Side-chain changes in a minibinder against a hemerythrin-like protein

The starting design was a helical minibinder of 80 residues, and it had no reliably predicted position on its target, a hemerythrin-like domain-containing protein from Alphaproteobacteria.

Target sequence: MFGRLVADHDEHRALLAMVEETSGDSPDRRALFDAMVAEMHAHAAAEDQALWSVVLRNPDTTHDARHAVAEHKQIDDLIEELQEADMASPGWLAQFAKLKDKYLHHIREEEQEQFVAAEEHLSDADIKHLLSVFERRKKAEKADA

Starting design: SEETPDEEAAEVKLAKFLVDVFRVQGKFVKDNKDLIAKHPELDKKAFAIQEEIVDEFPADPDAWDKLLKKLSNKLKAIIQ

Folding the sequences together gives this model.
């Protein structure tokens, strides 16, 4: 499971870089941003179901789940602001940089701290089962996208 | 066959309910950070209340708002 989550995060890092490299209001910027948002949403929904719902219910890791939910809300707010803004505006990329910095910080905390802590409290059988939960939910979210 | 459509729908409902529980607990911890730091037993009480509420999770979604309000009220009560 955790290797799959990191692989998704690598795709998210690449998508963030690609959007940042666009210029002006262009079809490329809109297409890349929409694809990034769809991928991030499908990943977050699957991660919430497979990982955070389990982590919340363990007294040793429950604080990590509450932190992750607060970060997800901040990221969603930044995405909504960017969706409502004019992509042609001079400040759009500066606003996008705020989302990028917040998202990179969020996934760094997950990879360096929270996934490590969660793995210590899950058996190999649990990790294998939760991977199937993640994959099933992400497939369902992408079918709706 | 691992899951039917009804079993899959129930799993998704539980996960959605847990996200709402996350939001209520996250708000409680955020609003009371300094008090919890002074009284660490409050964090254990909040977790115990959370687990009581999650164990009551009904099949009927119409009871979700009532149960989340019960969670919020019980959390507020431990700091009053």
């Amino acid at each position: 499971m955790f290797g799959r989550l990191v692989a998704d995060h690598d795709e998210h890092r690449a998508l963030l870089a690609m959007v940042e490299e666009t210029s002006g209001d262009s079809p490329d910027r809109r297409a890349l941003f929409d694809a990034m948002v769809a991928e991030m949403h499908a990943h977050a929904a699957a991660e919430d179901q497979a990982l955070w719902s389990v982590v919340l219910r363990n007294p040793d890791t429950t604080h990590d789940a509450r932190h992750a939910v607060a970060e997800h809300k901040q990221i969603d707010d930044l995405i909504e602001e960017l969706q409502e803004a004019d992509m042609a505006s001079p400040g759009w990329l500066a606003q996008f940089a705020k989302l990028k910095d917040k998202y990179l910080h969020h996934i760094r905390e997950e990879e360096q701290e929270q996934f490590v802590a969660a793995e210590e409290h899950l058996s190999d059988a649990d990790i294998k089962h939760l991977l199937s939960v993640f994959e099933r939910r992400k497939k369902a979210e992408k079918a709706d996208a | 066959s691992e899951e039917t459509p009804d079993e899959e729908a129930a799993e998704v409902k539980l996960a959605k309910f847990l996200v709402d529980v996350f939001r209520v607990q996250g708000k409680f911890v955020k609003d009371n950070k300094d008090l919890i730091a002074k009284h660490p037993e409050l964090d254990k009480k909040a977790f115990a209340i959370q687990e009581e509420i999650v164990d009551e999770f009904p099949a009927d979604p119409d009871a979700w708002d009532k149960l989340l309000k019960k969670l919020s009220n019980k959390l507020k009560a431990i700091i009053q």

All structures and effects on binding were computed, not measured, and reflect how a model judged the interface. Each round mutated the reference, meaning the best design up to that point.

1. F47L replaced an aromatic ring in binder helix 2, whose contacts were unknown, with a smaller aliphatic group. The variant ranked worse than the start. It also lacked a dependable pose, so no contact could explain the drop.

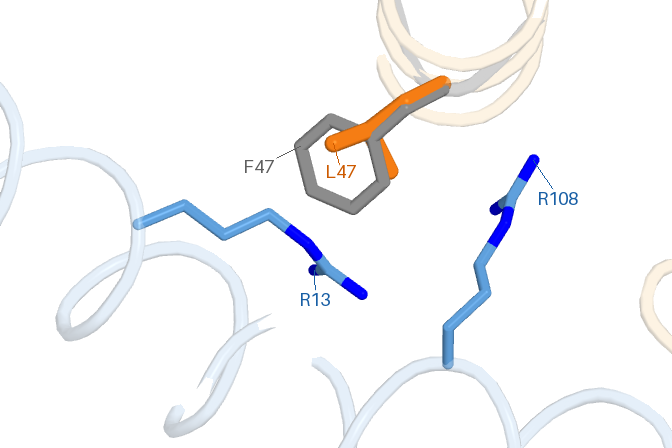
F47L near target R13 and R108, with the old binder laid onto the new pose, the old side chain gray, the new one orange and target residues blue. Only one of the repeated predictions is pictured each time, with dashes for its possible hydrogen bonds; some don't hold up in repeat predictions, and the text doesn't count them.

2. F47H put a smaller, more polar ring at the same position. This design was expected to be a weaker binder. Its placement remained uncertain, although the two substitutions together suggested that the large hydrophobic ring was useful.

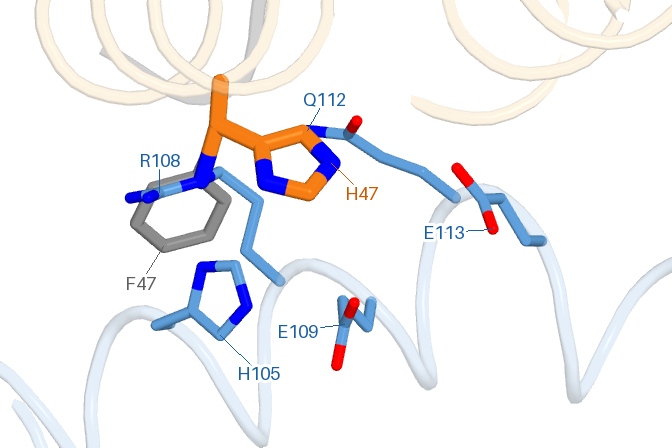
F47H near target H105, R108, E109, Q112 and E113, with the old binder laid onto the new pose.

3. V29Q exchanged a valine in binder helix 1, with no known target partner, for a longer polar side chain. It ranked worse, and the start remained the reference. Without a trustworthy pose, the cause stayed open.

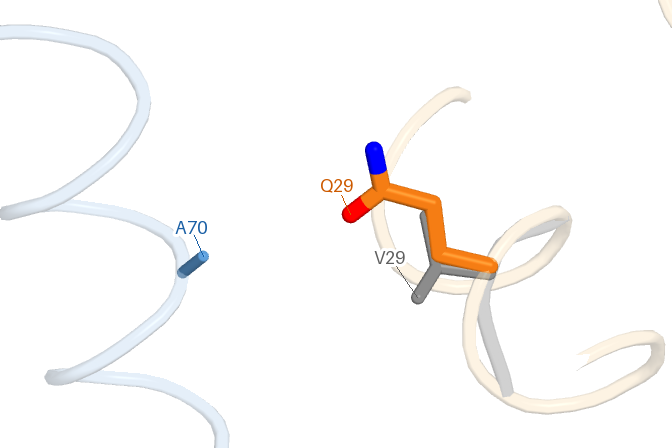
V29Q near target A70, with the old binder laid onto the new pose.

4. P58E placed an acid in binder helix 2, where the proline's contacts were undefined. The mutation was predicted to stabilize the complex and was carried forward. The binder now had a well-defined pose, with E58 forming a salt bridge to target R57. Charge pairing probably helped, and removing proline may also have eased the local backbone.

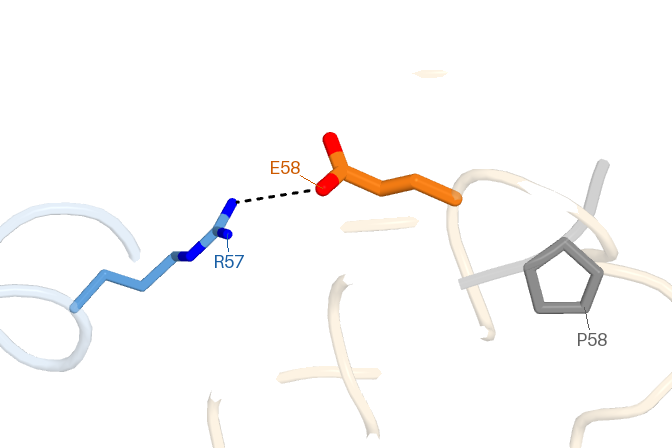
P58E and target R57, with the old binder laid onto the new pose.

5. Q50W replaced a helix 2 glutamine that lay against target L56 and hydrogen-bonded to its backbone. The variant ranked far worse and could no longer be placed reliably. A bulky indole probably could not fit where the slender amide had reached the target's main chain.

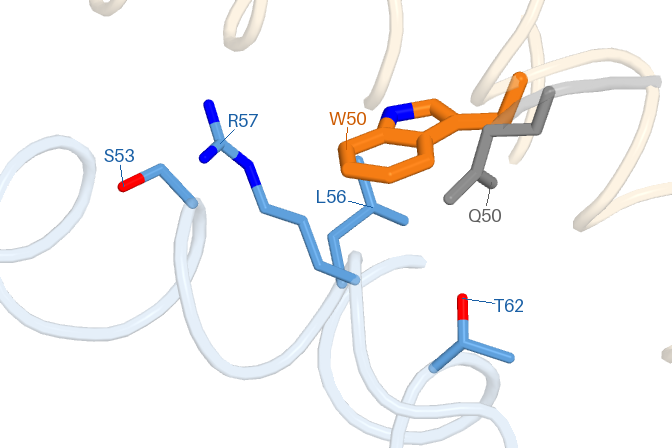
Q50W with target S53, L56, R57 and T62.

6. E11Q removed the charge from a helix 1 glutamate that formed a salt bridge with target R136. Weaker binding was predicted, and the pose became uncertain. Because glutamine is nearly the same shape as glutamate, the missing charge was the likely cause.

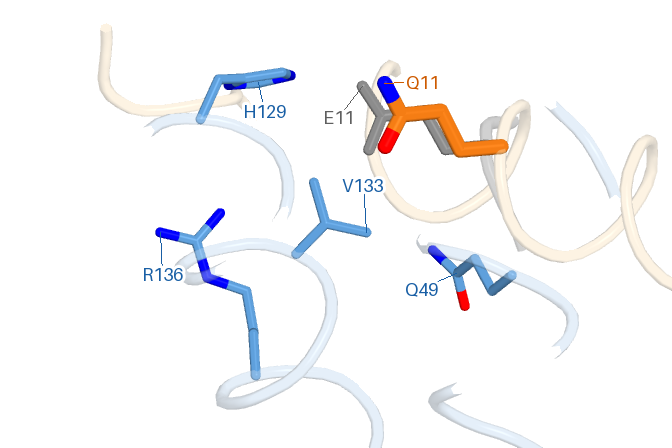
E11Q with target Q49, H129, V133 and R136.

7. E3W changed a binder loop residue that also paired with target R136. The ranking was about the same, so the reference was kept. W3 rested on target H129 and V133, while binder E11 lost its bridge to R136 and binder E51 stopped packing against target R57. The new hydrophobic contact may have roughly offset these losses.

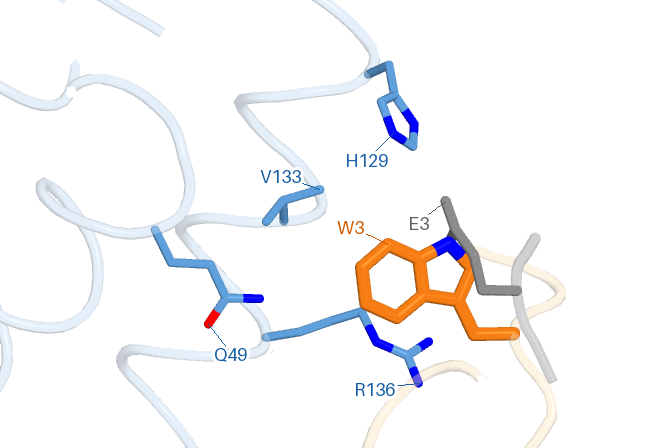
E3W with target Q49, H129, V133 and R136.

8. V54E introduced an acid in helix 2 where valine had touched target R57. It was predicted to destabilize the complex greatly, and no clear pose remained. A nearby arginine did not guarantee a useful salt bridge, perhaps because binder E51, D55 and E58 already crowded this face with negative charge.

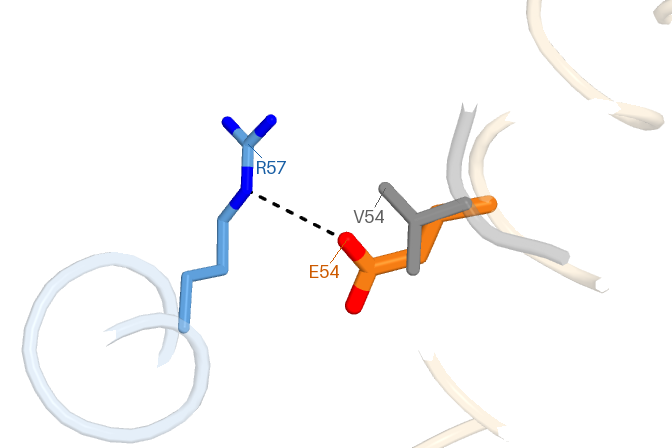
V54E beside target R57.

9. F47Q substituted an amide for the helix 2 ring, which in the reference covered target R57, N58, P59 and T62. The design was expected to be a much weaker binder, and its placement was unresolved. As leucine and histidine had also fared worse, this target loop and its flanks appeared to favor a broad, nonpolar ring.

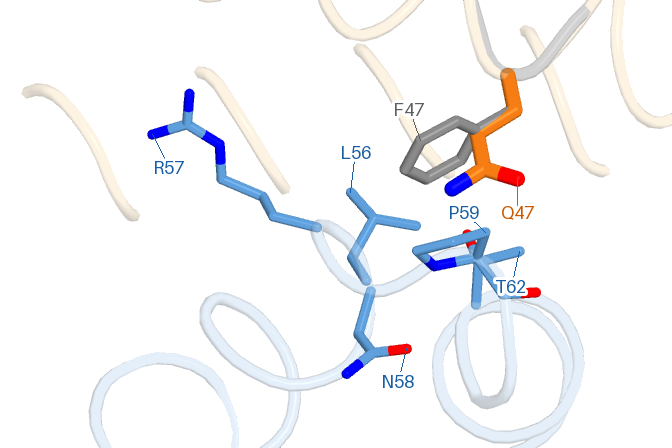
F47Q with target L56, R57, N58, P59 and T62, the variant laid onto the earlier design's pose.

10. L18R put a long, positive side chain in helix 1, where leucine had contacted target S53. It ranked far worse and gave no dependable pose. Burying a charge there, close to target R57, was probably costly.

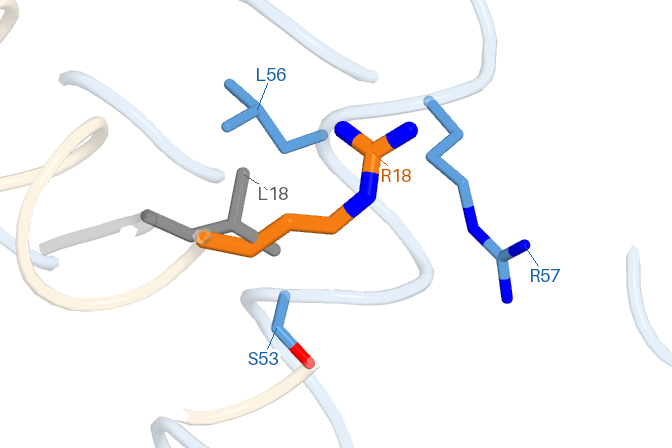
L18R with target S53, L56 and R57.

11. E51D/D55K shortened one helix 2 acid and reversed the charge of another. Both had formed salt bridges with target R57, and E51 had also packed against it. Together the mutations were predicted to destabilize the complex severely, leaving the pose undefined. Lysine may have repelled R57 and aspartate may have lacked reach, but their effects could not be separated.

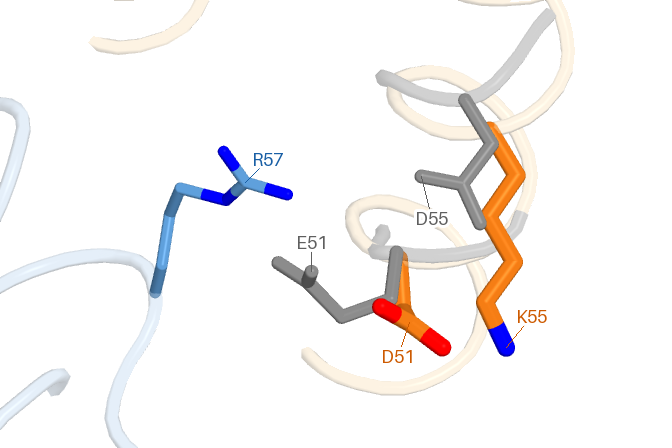
E51D/D55K beside target R57.

12. E3L/L18F replaced the loop glutamate bridging to target R136 and the helix 1 leucine touching target S53. The pair ranked better and became the reference. L3 lay against R136, F18 reached target R57 as well as S53, and binder E11 gained a hydrogen bond to target Q49. Fuller packing was a plausible reason, though neither mutation could be credited alone.

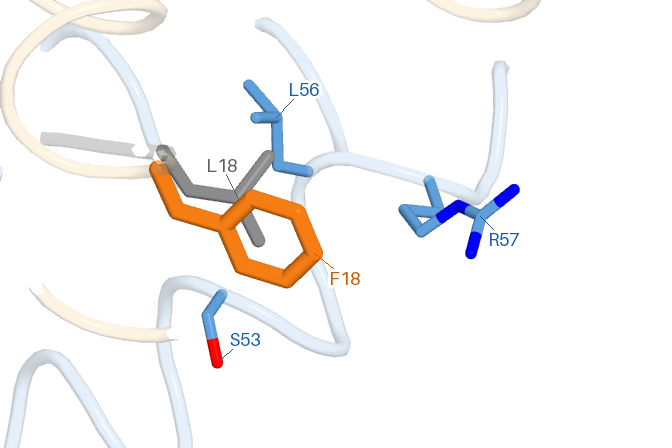
L18F with target S53, L56 and R57.

13. Q25W enlarged a helix 1 residue that only grazed target R66. Much weaker binding was expected. Yet W25 packed against R66, binder Q50 gained a hydrogen bond to that arginine, and binder K16 no longer sat near the like charge of target R137. These seemingly favorable changes did not explain the result.

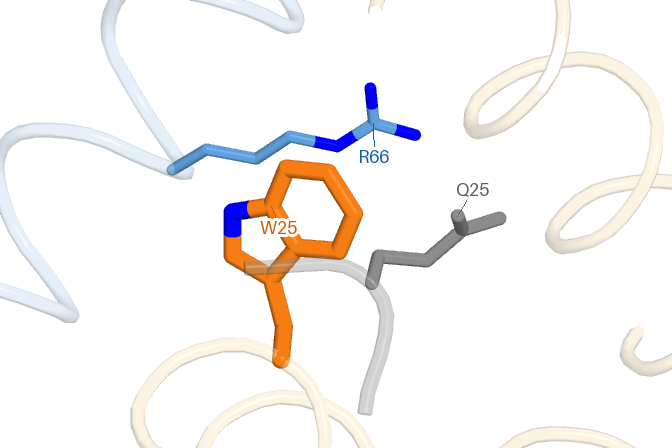
Q25W beside target R66.

14. D55E lengthened a helix 2 acid that formed a salt bridge with target R57. Predicted stability was essentially unchanged, and aspartate was retained. E55 made only glancing contact with R57, which suggested that this particular bridge contributed little.

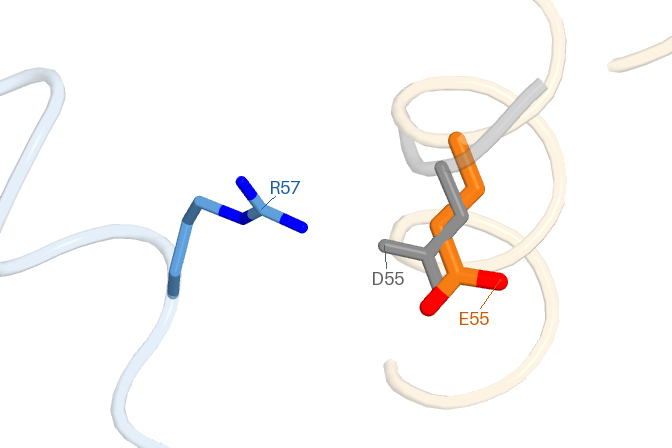
D55E beside target R57.

15. L3Y swapped the loop leucine resting on target R136 for an aromatic residue. The variant ranked worse, even though tyrosine touched both R136 and target H129. The contacts offered no clear cause; as with tryptophan earlier, reaching H129 brought no net gain.

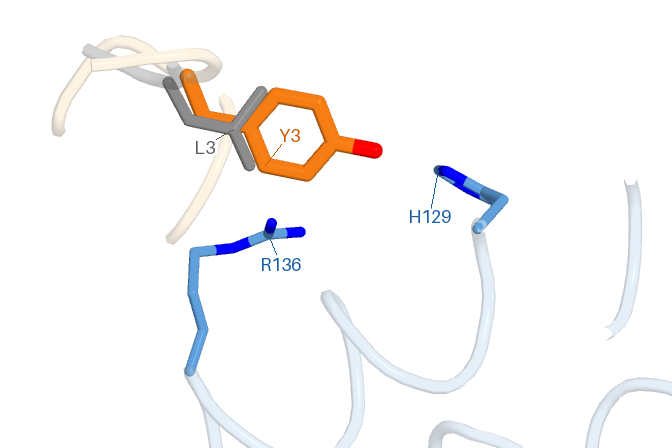
L3Y with target H129 and R136.

16. E51L made a helix 2 position nonpolar, where glutamate had both packed and paired charges with target R57. The design was expected to be a stronger binder and became the reference. L51 kept the packing on R57, while binder V54 lost it. In helix 1, V19 gained contact with target V69, and F22 with target A65 and R66. Leucine probably suited the arginine's aliphatic stem, with binder D55 and E58 still available to meet its charge.

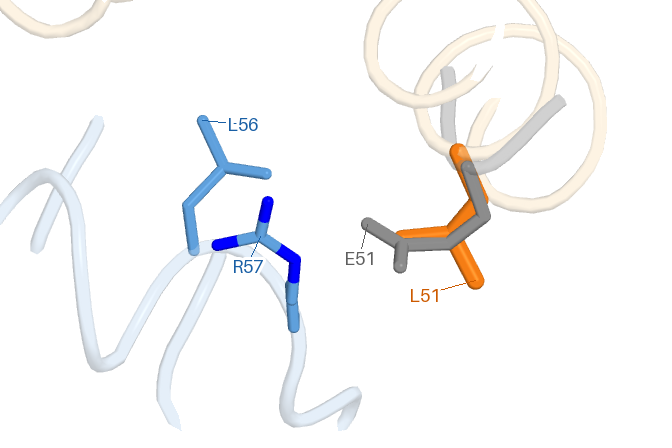
E51L with target L56 and R57.

17. F22M exchanged a helix 1 ring, nestled among target W52, L56, A65, R66 and V69, for a flexible hydrophobic chain. It was predicted to stabilize the complex and was carried forward. M22 touched the same residues, binder Q50 gained a hydrogen bond to R66, and binder V19 lost contact with V69. Methionine may have adapted to this patch more easily than a rigid ring.

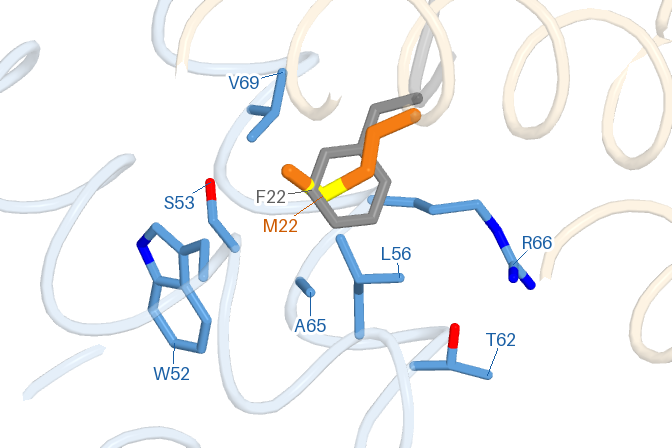
F22M with target W52, S53, L56, T62, A65, R66 and V69.

18. E58W put an indole in place of the helix 2 glutamate bridging to target R57. It ranked worse, leaving the reference unchanged. W58 found no consistent partner on the target, which supported the idea that glutamate offered more than the absence of proline.

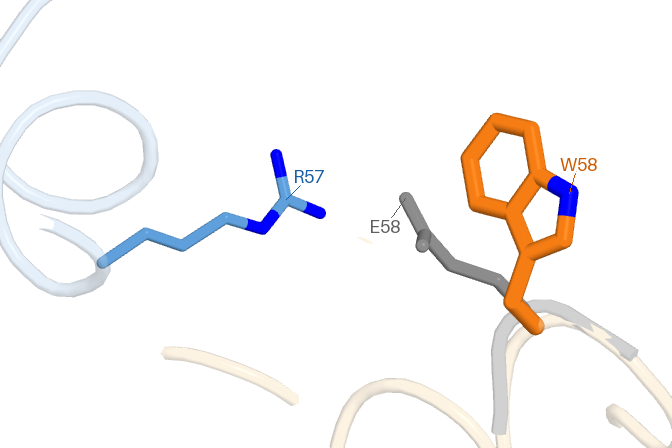
E58W beside target R57.

The best design overall came from round 17 and carried E3L/L18F/F22M/E51L/P58E. It ranked far better than the start, and its interface was predicted with confidence.

Final design: SELTPDEEAAEVKLAKFFVDVMRVQGKFVKDNKDLIAKHPELDKKAFAIQLEIVDEFEADPDAWDKLLKKLSNKLKAIIQ

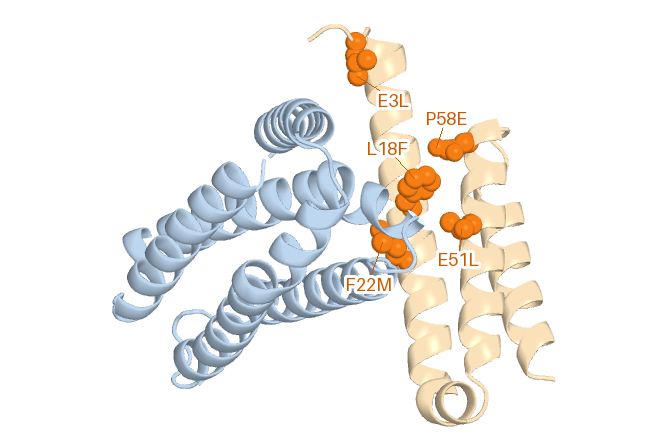
The whole final complex, with the target pale blue, the binder pale orange and side chains that differ from the start as orange spheres.

For this target, the predictions favored a hydrophobic center on binder helix 1, with flexible M22 against target W52, L56, A65, R66 and V69, and F18 against target S53 and L56. Toward one edge they favored an acid at binder position 11, bridging to target R136 and hydrogen-bonding to target Q49. Binder L3 also lay on R136, although it and F18 were only introduced together.

On binder helix 2, the predictions favored phenylalanine at 47, over target R57 to P59 and T62, and glutamine at 50, hydrogen-bonded to the target's L56 backbone, T62 and R66. Target R57 was best served by mixed chemistry: leucine at binder position 51 and an acid at 58, with either acid tolerated at 55.

In the binder, the predictions argued against charges at 18 and 54, tryptophan at 25, 50 or 58, tyrosine at 3, glutamine at 11 or 29, smaller or more polar residues at 47, and the E51D/D55K pair. Extra bulk or an added contact did not by itself earn a better ranking.